Recognition of a Streptomyces recombinase family protein by a nanobody

The surface covered by this nanobody lies on a recombinase family protein from Streptomyces. It comprises a loop bearing charged residues and two adjacent leucines, the helix that follows, and a neighbouring patch of tryptophans, prolines and arginines.

The target sequence, which may be one domain of the protein, is: MASTQQDSQPAVPVRAVLYVCCERSLLRPALGAERAEEEGRAFAAERDITILETVTDPYGQPDPARRSGWQRVRELAHLGDIGMVIVRWPPSIAPEMPHDLRRRETSKLKEHGVDVRYSWAPPVAAGRPR

The starting binder, a nanobody of 119 residues, is: EVQLVESGGGLVQAGGSLRLSCAASGFTFGYSVMGWYRQAPGKQRVVVASIMFDGYADYPDSVKGRFTISRDNAKNTVYLQMNSLKPEDTAVYYCAKGDETGYTPELHWGQGTQVTVSS

Residues are numbered sequentially along each chain, without an antibody numbering scheme. Every structure and effect described here is computed, and none is measured.

In the starting model, the binder's CDR1, CDR2 and framework surround the target loop from E23 to R28. CDR2 also reaches target R35, R88, W89 and W120, while CDR3 meets target R24. Each variant is built on, and compared with, the best design so far, called the baseline. All mutations are in the binder.

The S50V variant, altered in CDR2, is predicted to bind the target far worse. Binder S50 rests against target L26 and forms a hydrogen bond to its backbone. With valine, the model finds no reliable placement for the binder. Valine lacks the hydroxyl and adds a branch, so either the lost bond or crowding may be responsible. Serine stays.

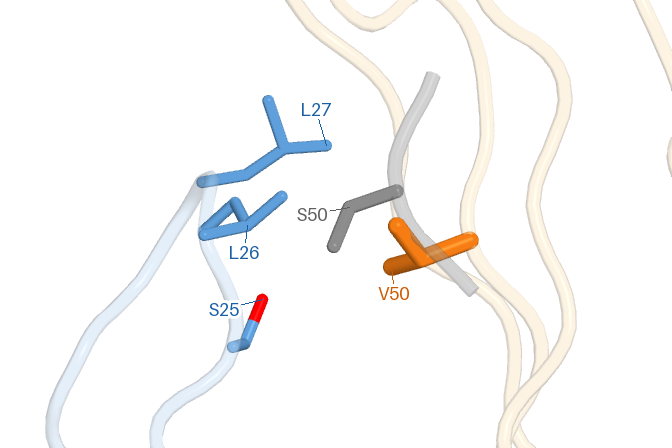
S50V beside target S25, L26 and L27, with the old side chain in gray, the new one in orange and target residues in blue. Throughout, dashed lines are the polar contacts of just the one model drawn; the text counts only contacts that most of the models share.

When Y31L is introduced into CDR1, predicted binding holds about steady. Binder Y31 lies against target P91, P95 and E96, and makes hydrogen bonds to target R102 and, through its backbone, target Y59. Leucine keeps no consistent contact, which suggests that these interactions contribute little on balance. The baseline is unchanged.

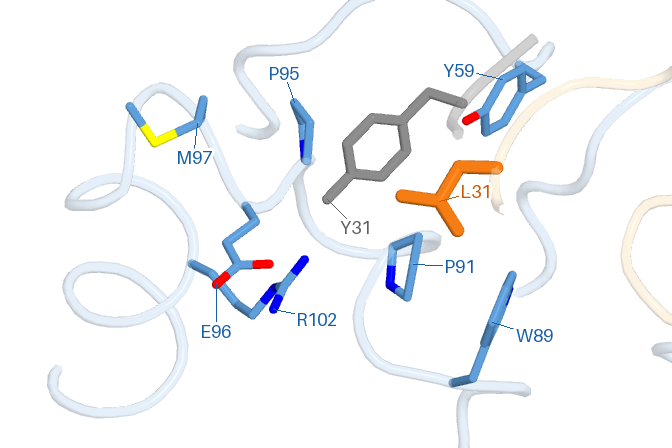
Y31L with target Y59, W89, P91, P95, E96 and R102.

The CDR2 mutation F53E greatly hurts predicted binding. Binder F53 sits among target E23, Y59, W89 and P91, with its backbone bonded to E23, and the variant has no dependable bound arrangement. A carboxylate is probably a poor substitute for a ring in this largely nonpolar setting, especially beside another glutamate. Phenylalanine is retained.

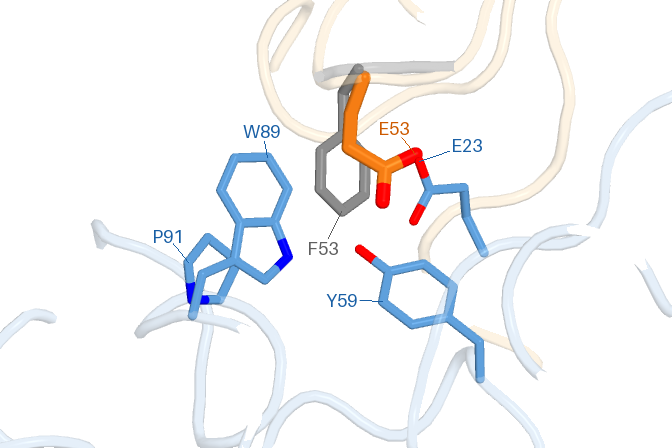
F53E laid onto the earlier design's pose, with target E23, Y59, W89 and P91.

P105L, in CDR3, counts as a gain for predicted binding. The proline has no lasting contact with the target, whereas leucine reaches target R24 and L26. Elsewhere, binder D58 gains a hydrogen bond to target S25, and binder E100 settles against target R24 and bonds to its backbone, although binder F53 leaves target Y59. Added nonpolar contact may help, as may freeing CDR3 from the constraint of the proline ring. This variant becomes the baseline.

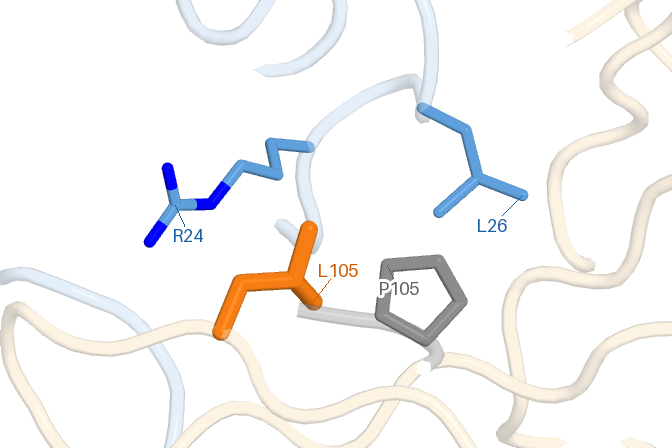
P105L with target R24 and L26, the old binder laid onto the new pose.

For S50V on this new baseline, predicted binding is again far lower. The mutation removes the same hydrogen bond to the backbone of target L26, and once more the complex cannot be modelled with confidence. The preference for serine over valine thus survives the change in CDR3, and the mutation is dropped.

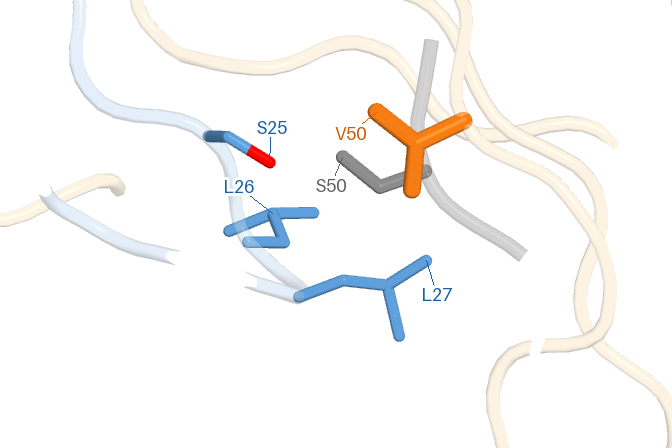
S50V in the binder carrying L105, with target S25, L26 and L27.

The D54S variant, in CDR2, is expected to bind far worse. Binder D54 forms salt bridges with target R35 and R88 and lies against target W120. With serine, the binder's position becomes uncertain. A neutral hydroxyl cannot balance two arginines, so the loss of charge pairing is the likely cause. Aspartate stays.

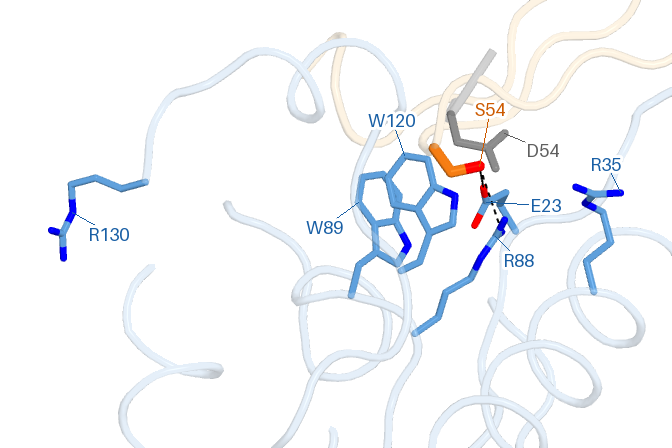
D54S with target E23, R35, R88, W89 and W120.

When L107F is introduced into CDR3, modelled binding declines. Binder L107 only grazes target L26, and phenylalanine makes fuller contact. However, binder L105 loses its own contact with that leucine, and the backbone of binder V33 loses a hydrogen bond to target E23. The larger ring appears to gain its place at the expense of other interactions, and it is not kept.

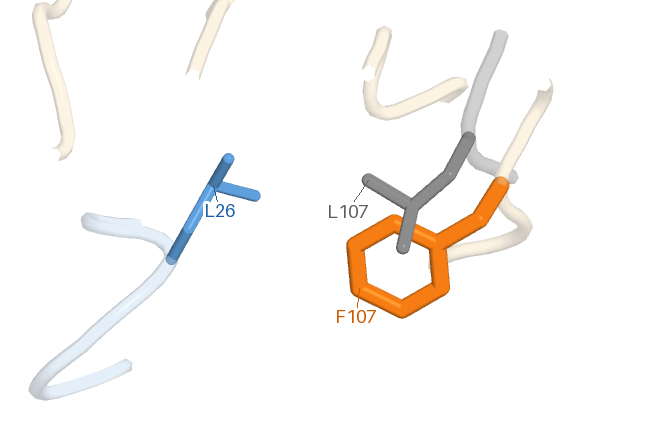
L107F beside target L26.

The CDR1 mutation V33T helps predicted binding. Binder V33 touches target E23 and L26 and bonds to E23 through its backbone. Threonine keeps that bond and the L26 contact, while adding hydrogen bonds to target E23 and the backbone of target R24. Since threonine has nearly the shape of valine, it plausibly satisfies these polar groups without needing more room. Binder F53 also shifts from target E23 toward R88 and W120, binder D58 leaves target L31, and binder D54 comes near the like charge of target E39. T33 joins L105 in the baseline.

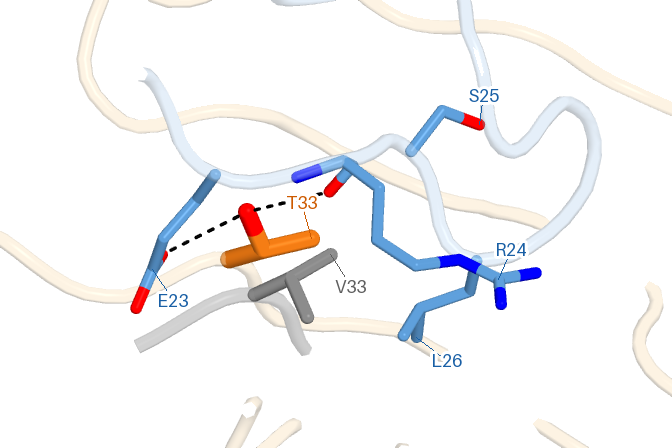
V33T with target E23, R24, S25 and L26.

Together, Y59F in CDR2 and T101Y in CDR3 are a gain for predicted binding. Binder residue 59 only brushes target L27, with or without its hydroxyl. Binder T101 scarcely reaches target Y59 and G60, but the longer tyrosine lies across target G60 and Q61 and forms a hydrogen bond to Q61. Binder T33 also gains contact with target S25. The tyrosine's reach offers a possible explanation, although neither mutation is tested alone and the credit belongs to the pair. Both are carried forward.

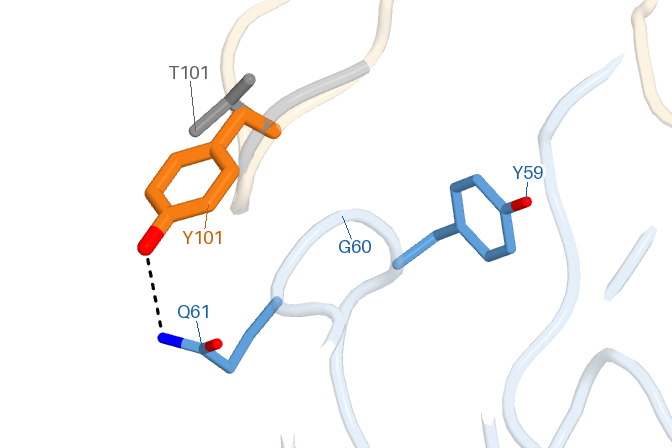
T101Y with target Y59, G60 and Q61.

For S32D in CDR1 combined with L107F, predicted binding is far lower. In the baseline, binder S32 is at the margin of target E23, and binder L107 at the margin of target L26. The variant yields no trustworthy complex. Aspartate may be repelled by target E23, and L107F is already unfavourable on an earlier baseline, but their shares here cannot be separated. Neither is adopted.

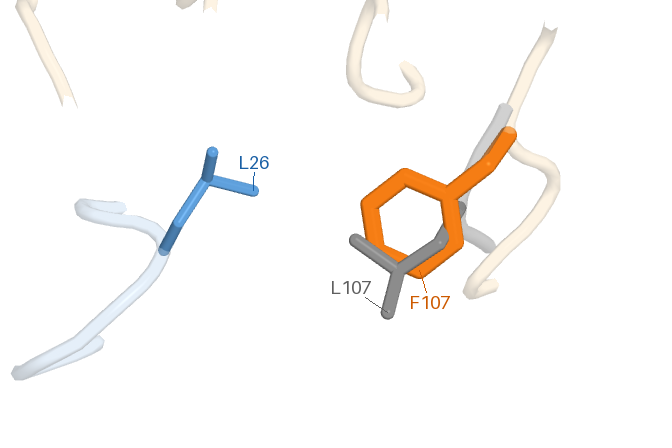
L107F, from the variant that also carries S32D, with target L26.

The variant with M52E in CDR2 and E100D in CDR3 is predicted to bind worse. Binder M52 fits against target S25, L31 and G32, whereas glutamate offers only a hydrogen bond to S25. Binder D100 retains the contacts of E100 with target R24 and Y59, adds a salt bridge to R24 and touches target E23. Among the changes nearby, binder T33 loses its bond to the backbone of target R24, and binder S50 no longer nestles against target L26. A looser fit around the target loop may outweigh the new polar contacts, though neither mutation can be singled out. The baseline stands.

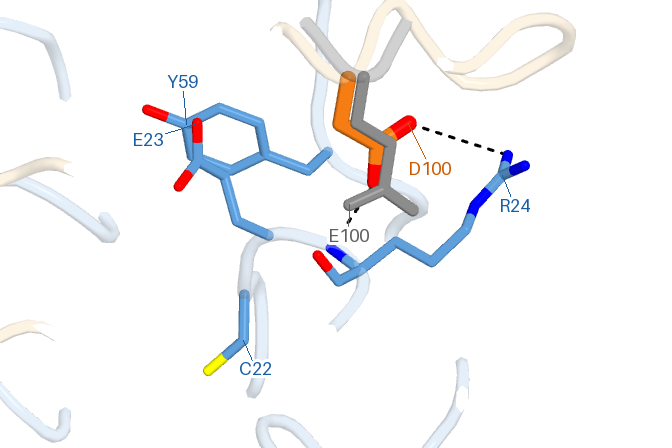
E100D, from the variant that also carries M52E, with target C22, E23, R24 and Y59.

When T33N and M52V are introduced together, predicted binding declines sharply. Binder T33 and M52 between them engage target E23 through L26, L31 and G32, and their replacements leave the binder without a well-defined placement. Asparagine holds its polar groups farther out than threonine, and valine lacks the reach of methionine, so either could spoil the fit. Both are discarded.

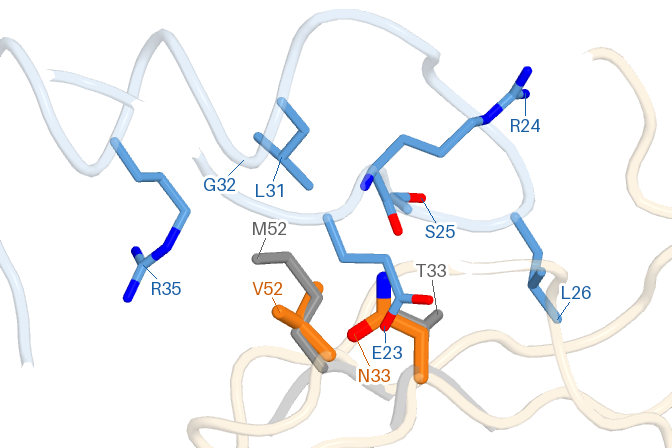
T33N and M52V laid onto the earlier design's pose, with target E23 through L26, L31, G32 and R35.

D58E, in CDR2, is about neutral for predicted binding. Both acids form a hydrogen bond with target S25, lie against target L27 and make a salt bridge with target R28. Glutamate also reaches target L31, while binder P60 loses touch with target L27. This site seems able to absorb an extra methylene when the charge is preserved. The baseline keeps D58.

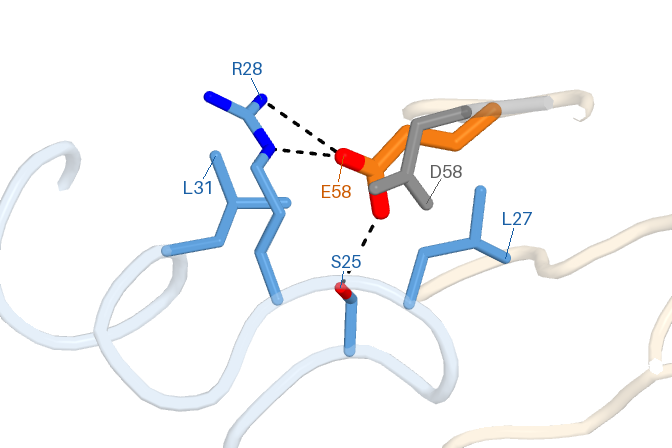
D58E with target S25, L27, R28 and L31.

For E100D alone, predicted binding is far lower. Aspartate still bonds to the backbone of target R24 and touches target Y59, but exchanges close packing against R24 for a salt bridge. Binder T33 and M52 both lose contact with target S25, and binder Y101 with target G60, while binder D58 regains target L31. The shorter side chain may pull the surrounding interface out of register, although the contacts do not fully explain so large a loss. Glutamate stays.

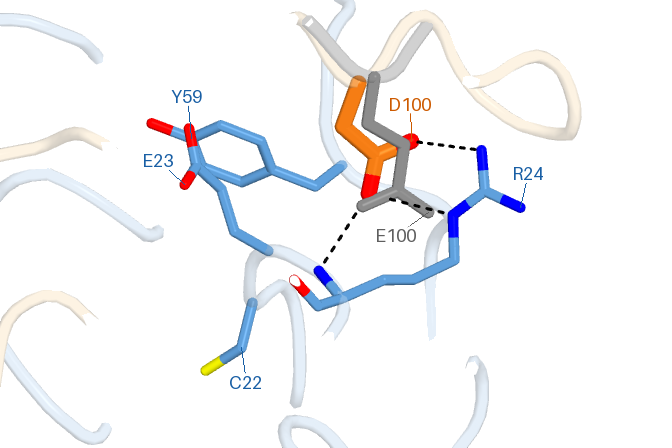
E100D as a single mutation, with target C22, E23, R24 and Y59.

Pairing E100D with G102L, also in CDR3, hurts predicted binding. Binder D100 again forms the salt bridge with target R24 and touches target Y59, but lacks the bond to the R24 backbone. The backbone hydrogen bond from binder residue 102 moves from target Y59 to G60, and binder Y101 loses its hold on target Q61, suggesting a shift of CDR3. The contacts do not show why E100D costs less in either pair than alone. Neither mutation is retained.

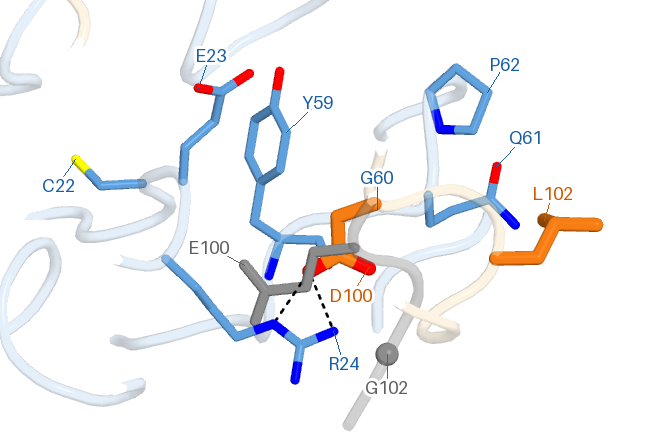
E100D and G102L with target E23, R24, Y59, G60 and Q61.

The best design overall carries V33T, Y59F, T101Y and P105L. It is predicted to bind far better than the starting nanobody, and its interface is modelled with confidence.

Its sequence is: EVQLVESGGGLVQAGGSLRLSCAASGFTFGYSTMGWYRQAPGKQRVVVASIMFDGYADFPDSVKGRFTISRDNAKNTVYLQMNSLKPEDTAVYYCAKGDEYGYTLELHWGQGTQVTVSS

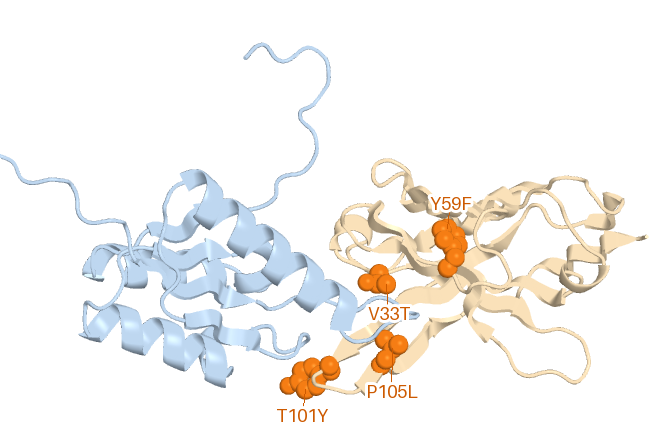
The whole final complex, with the target in pale blue, the binder in pale orange and the side chains changed by V33T, Y59F, T101Y and P105L as orange spheres.

The predictions favour a binder that meets the target loop from E23 to R28 with small hydroxyl groups at its backbone and nonpolar groups around its side chains. Binder T33 and S50 supply the hydrogen bonds, while binder M52 lies against target L31 and binder L105 against target R24. Beside this loop, they favour an aromatic ring at binder position 53 for the target tryptophans, and an acid at position 54 for target R35 and R88. Either acid serves at binder position 58, opposite target R28, but position 100 prefers the length of glutamate. Binder Y101, favoured in combination with F59, extends the interface to target G60 and Q61, while binder position 31 accepts tyrosine or leucine.

The predictions disfavour valine at binder position 50, glutamate at 53, serine at 54, aspartate at 100 and phenylalanine at 107. They also caution against S32D, T33N, M52E, M52V and G102L, although these are seen only in pairs. On this surface, a new salt bridge or a larger contact is not expected to help if it unsettles the neighbouring interactions.